Designing a minibinder for a 4'-phosphopantetheinyl transferase superfamily protein from Acetilactobacillus jinshanensis

Target sequence: MIVLHDTITNPIYQPLYKQYRIDVHKFHPRQSLVGKCLLAKLFHVPLSKIISGDMFIHGRFGKPYLKDHSLSFNITNSKEQVILAADKTPIAVDTEKIRPIDYHRIHRAFTGDEINYLAKVPKDQRSRATLKLWTIIEGVLKQVGTGLNGGVRTVHTLVPDLKTATRKGKQYRLIPYNVTPEYVGTIIKDL

Starting binder, the first working design: MKITIIAEDPEEALESLEALLKVRKKYNPKDDEDIDEINYIGKKLDEKIEKLVKKLKKEFFRRKR

All structures and outcomes here are predictions from computer models, and none has been checked by experiment.

1. Q: In the binder's loop, D31 grazes target H44 and N39 hydrogen-bonds to the backbone of target V45. Is the D31K/N39M variant predicted to bind worse? A: No, about equally, so the working design stays. K31 finds no lasting contact, M39 rests against target H44, and binder D36 loses its bond to target L47. The new packing may offset the lost bonds.

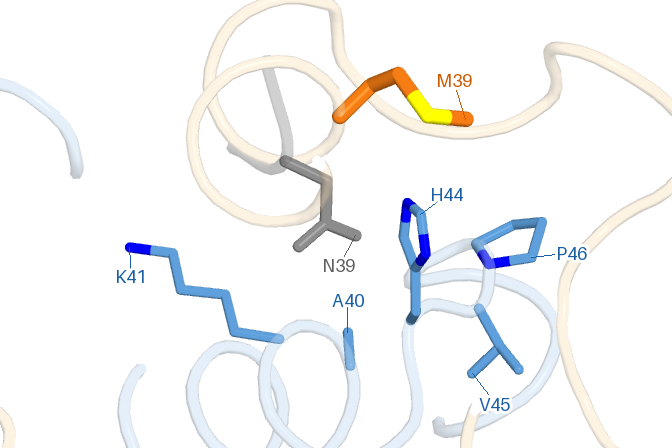
N39M near target A40, K41, H44, V45 and P46, with the old side chain gray, the new one orange and target residues blue. These views use one predicted model apiece and draw its polar contacts as dashes; the text goes by what most predictions agree on, which may be fewer bonds.

2. Q: Binder M1 lies against target L4, D6, L38 and K41, and its backbone bonds to D6. Should M1S bind worse than the working design? A: Yes, worse in the prediction, and it is dropped. Serine touches D6 and hydrogen-bonds to K41 but leaves both leucines, while binder K2 loses its backbone pairing with target H5. Methionine's long nonpolar side chain probably anchors this end of the strand.

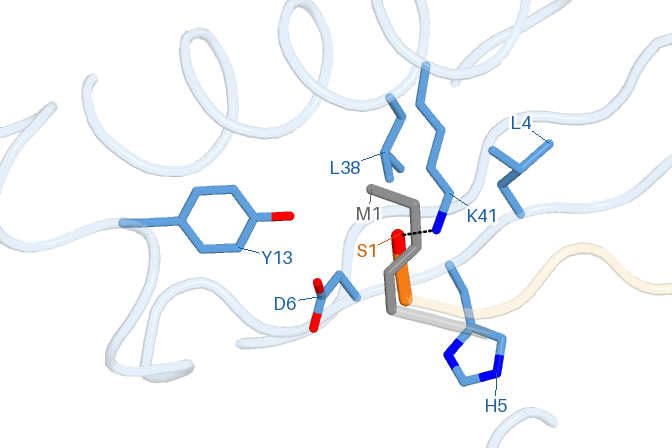
M1S with target L4, H5, D6, Y13, L38 and K41.

3. Q: N39Q lengthens the binder amide that bonds to target V45. How does its predicted affinity compare? A: It closely matches the working design, which stays. Glutamine makes no stable contact, and binder D36 again lets go of target L47. In this version of the loop, neither bond seems essential.

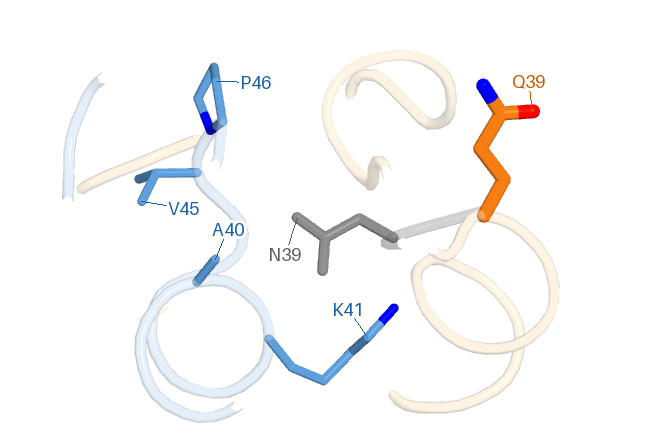
N39Q with target A40, K41, V45 and P46.

4. Q: Binder N28 packs against target H44 and bonds to its side chain and backbone. Would you expect N28S to loosen the hold? A: No, the modelled hold is about unchanged, and the swap is not kept. Serine retains a hydrogen bond to H44, though binder I35 slips off target H44 and V45. A small polar side chain appears sufficient here.

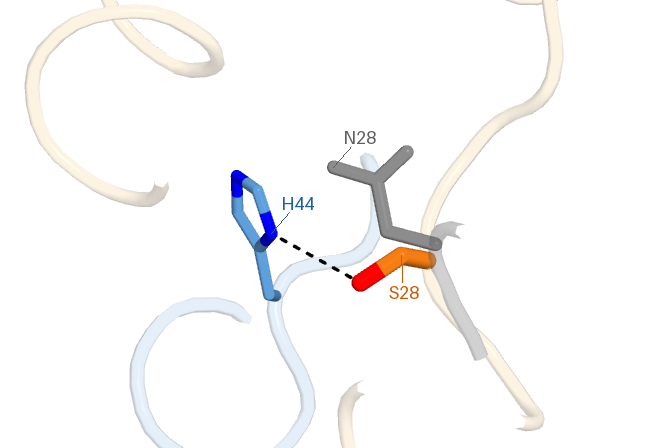
N28S beside target H44.

5. Q: On the binder's first helix, S16 touches target M1 and bonds to its backbone, while Y27 covers target V45, M55 and L66 and bonds to D68. Is S16V/Y27L a stronger binder? A: No, it is predicted to be weaker and is discarded. V16 shifts to target I2, D87 and K88, and L27 touches target F43 and M55, with a backbone bond to K49. Both swaps remove a hydroxyl, which may explain the loss, but their effects cannot be separated.

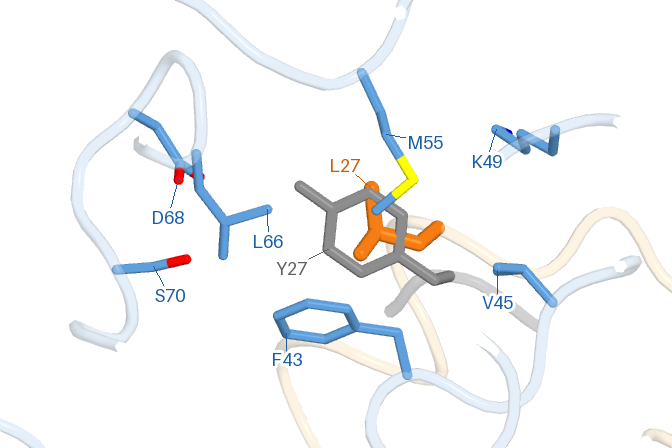
Y27L with target F43, V45, K49, M55, L66, D68 and S70.

6. Q: Binder D36 hydrogen-bonds to the backbone of target L47. Is D36Q going to bind worse? A: Yes, it is computed to be worse, so D36 stays. Glutamine has no settled partner, binder I38 leaves target L16, and binder N39 releases target V45. Earlier variants lost the L47 bond at no clear cost, so the wider disturbance of the loop may matter more.

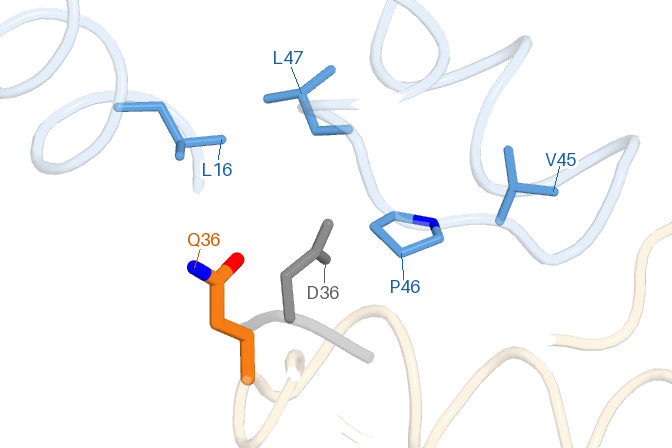
D36Q with target L16, V45, P46 and L47.

7. Q: Binder T4, in the strand, pairs backbone to backbone with target V3. Should T4F bind worse than the working design? A: No, it should bind about the same, and it is not adopted. The pairing survives and binder I6 gains contact with V3. The ring adds no packing of its own, which may be why little changes.

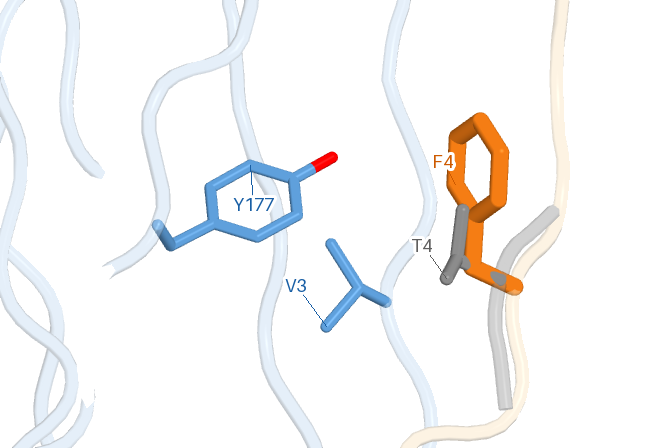
T4F with target V3 and Y177.

8. Q: Binder I5 packs against target I2, while binder R24 lies along target F43 and H44 and bonds to the K41 backbone. How does I5G/R24S compare in affinity? A: It falls far short in the prediction and is rejected. The model cannot place this variant reliably, so its contacts are unknown. Glycine removes a nonpolar side chain and tends to destabilize strands, and serine lacks arginine's reach; either or both could be responsible.

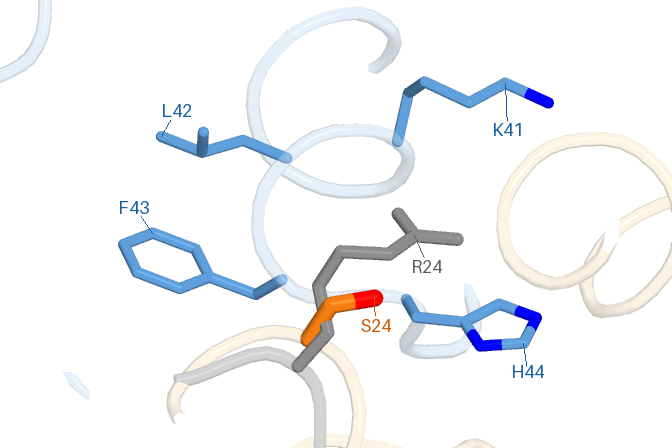
R24S, overlaid on the earlier design's pose, with target K41, L42, F43 and H44.

9. Q: In the binder's loop, E33 has no regular target contact and I41 only brushes target K41. Would you expect E33D/I41L to loosen the hold? A: No, it tightens the predicted hold and becomes the working design. Neither new residue stays in touch with the target. Elsewhere, binder I6 gains packing with target V3, binder I38 with target K41, and binder R24 bonds to target H44. The effect seems indirect, perhaps through loop shape, and neither swap can be credited alone.

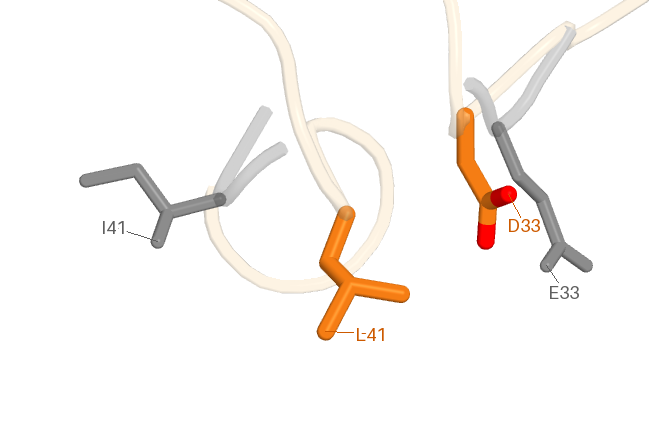
I41L and E33D, with the old binder overlaid on the new pose and no target residue near enough to draw.

10. Q: Binder N39 now bonds to the backbones of target A40 and V45 and packs against K41 and H44. Is N39D a stronger binder? A: No, it is predicted to be far weaker, so N39 stays. Aspartate keeps only a hydrogen bond to H44, and binder I35 loses target H44 and V45. Unlike asparagine, its side chain cannot donate a bond to a backbone carbonyl, and its charge may be unwelcome where neutral methionine and glutamine were tolerated in the earlier loop.

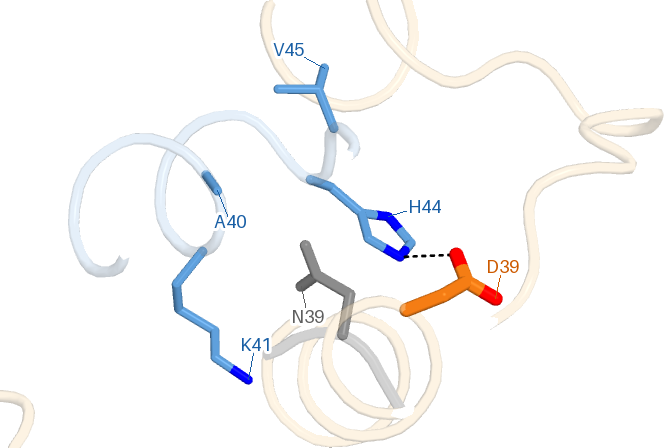
N39D with target A40, K41, H44 and V45.

11. Q: Binder A19, on the first helix, touches only target K88. Is A19L going to bind worse? A: No, it is predicted to bind better, and it joins E33D/I41L in the working design. Leucine reaches target I2, L71 and D87 as well as K88. It probably fills a partly nonpolar space that alanine leaves open, outweighing the packing lost between binder E8 and target R173.

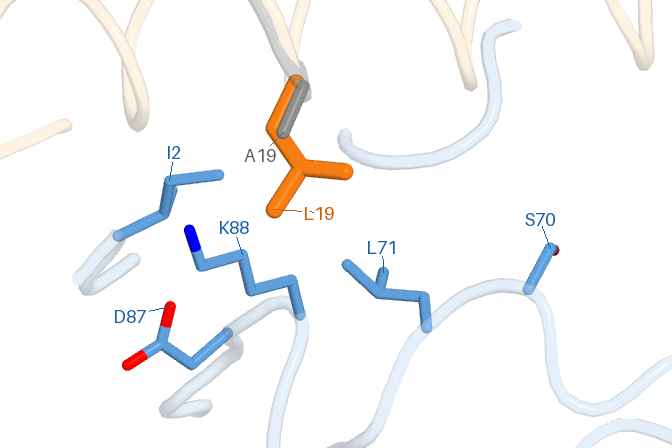
A19L with target I2, S70, L71, D87 and K88.

12. Q: Binder K44, on the second helix, makes no persistent target contact. Should K44D bind worse than the working design? A: Yes, worse by prediction, and it is set aside. Aspartate makes no such contact either, but binder R24, D32 and I35 lose contacts with target H44, while binder E37 picks up target P46, L47 and S48. Reversing the charge may rearrange the neighbouring acidic loop.

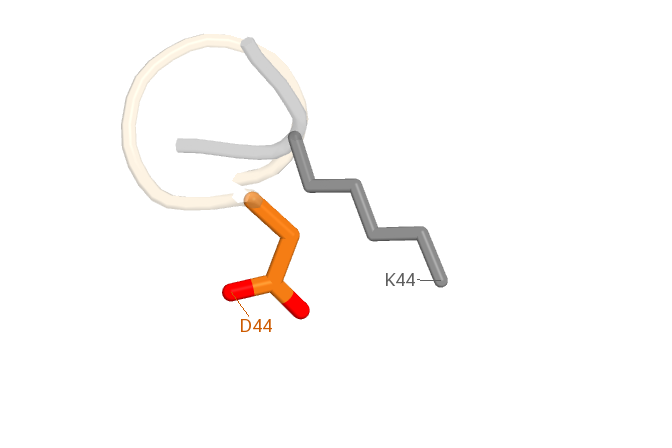
K44D, with no target residue near enough to draw.

13. Q: Binder D36 still bonds to the backbone of target L47. How does D36Q compare in this newer working design? A: Its predicted affinity falls short again, so D36 remains. Glutamine finds no firm contact, binder I38 and N39 lose their contacts with target A40, and I38 loses its backbone bond to target K41. Both tests suggest that the short aspartate helps position its neighbours.

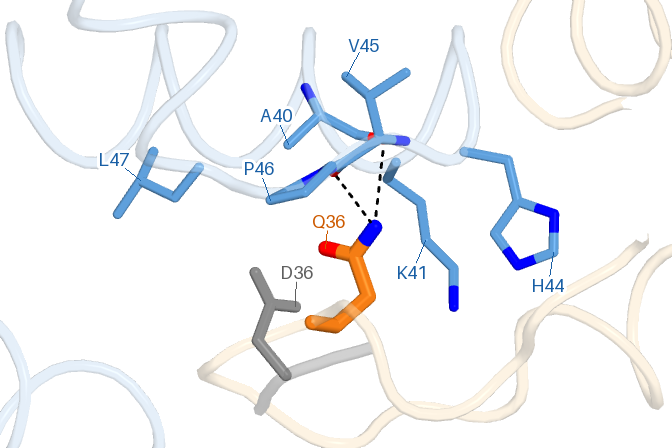
D36Q with target A40, K41, H44, V45, P46 and L47.

14. Q: Binder N39 sits against target K41 and H44, bonding to the A40 and V45 backbones. Would you expect N39L to loosen the hold? A: Yes, the modelled hold loosens, and the swap is dropped. Leucine touches only target C37, and binder I38 trades target C37 and A40 for I12. Leucine's side chain cannot hydrogen-bond, and asparagine's bonds apparently count for more now than in the starting loop.

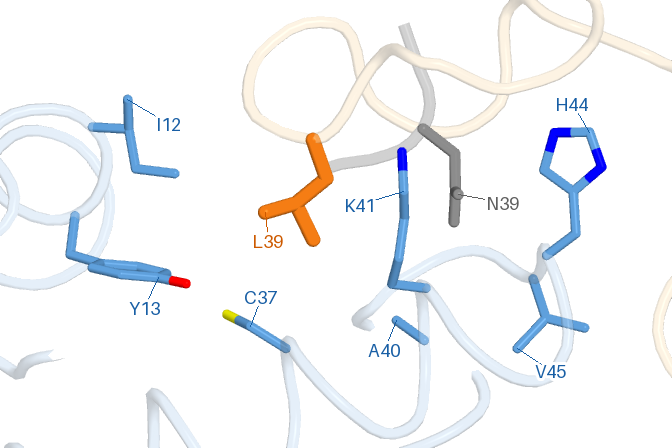
N39L with target I12, Y13, C37, A40, K41, H44 and V45.

15. Q: Binder E8 forms a salt bridge with target R173, while binder K44 stays clear of the target. Is E8D/K44D a stronger binder? A: No, it is computed to be weaker and is not kept. D8 preserves the bridge and D44 stays out of contact, but binder I6, R24 and N28 lose packing with target Y177, F43 and H44, respectively. K44D was unfavorable alone, so E8D need not be at fault.

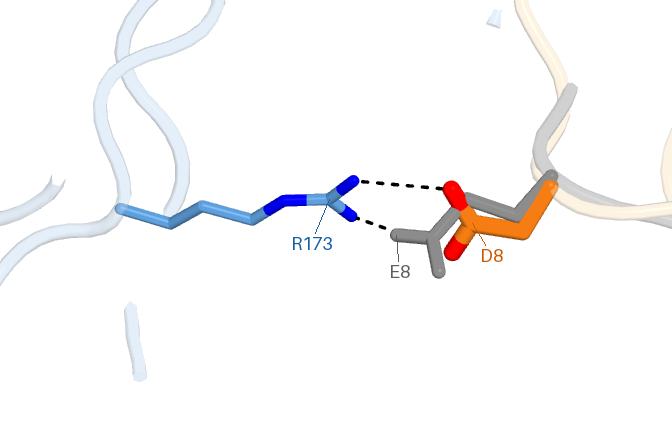
E8D beside target R173.

16. Q: Binder L45, on the second helix, just skims target K41. Is L45W going to bind worse? A: Yes, the prediction is worse, so L45 stays. Tryptophan packs against target L4 and K41, but binder I38 loses its packing with K41, and binder D32 and N39 lose bonds to target H44 and A40. The bulky ring may displace the loop.

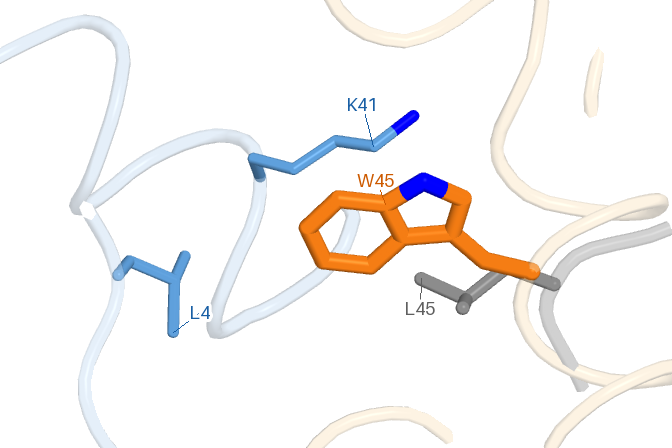
L45W with target L4 and K41.

17. Q: Binder T4 still pairs with the backbone of target V3. Should T4W bind worse than the working design? A: Yes, it should bind far worse, and it is rejected. Tryptophan keeps that pairing, packs against V3 and bonds to target H5, but binder M1 and K2 lose their backbone bonds to target D6 and H5. Phenylalanine was tolerated in the starting design, so the larger ring may be what pries the strand's end loose, though the backgrounds also differ.

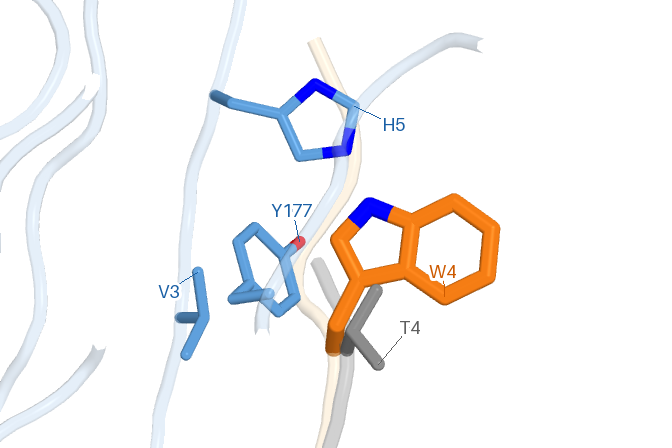
T4W with target V3, H5 and Y177.

The best design overall carries A19L/E33D/I41L and is predicted to bind far better than the start, with a confidently modelled interface.

Final sequence: MKITIIAEDPEEALESLELLLKVRKKYNPKDDDDIDEINYLGKKLDEKIEKLVKKLKKEFFRRKR

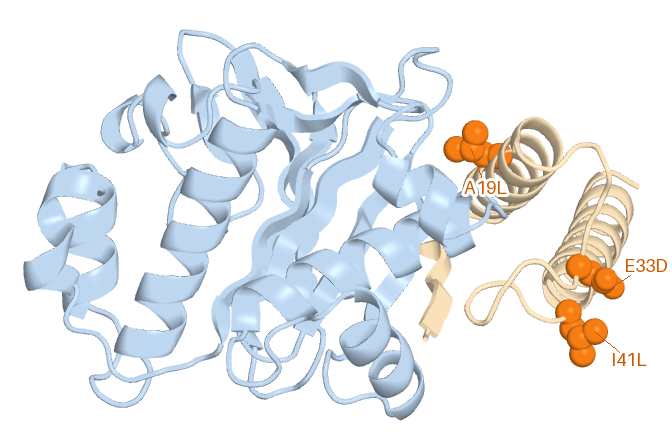
The final complex, with the target pale blue, the binder pale orange and side chains that differ from the start as orange spheres.

What does this target want? The predictions favor a binder strand whose K2, T4 and I6 pair with the backbones of target H5, V3 and M1. They favor a long nonpolar residue at binder position 1, near target L38. Binder I3 and I5 add nonpolar packing, and the acidic E8 faces target R173.

On the first helix, they favor leucine over alanine at position 19, reaching target I2 and L71. Binder S16, R24 and Y27 combine packing with hydrogen bonds and look worth keeping, although each was changed only as part of a pair.

Along target A40 to L47, they favor a loop with the short polar D36 and N39 around the nonpolar I38, supported by E33D/I41L together. Position 28 accepts asparagine or serine. The predictions disfavor serine at binder position 1, tryptophan at 4 or 45, glutamine at 36, aspartate or leucine at 39, and aspartate at 44.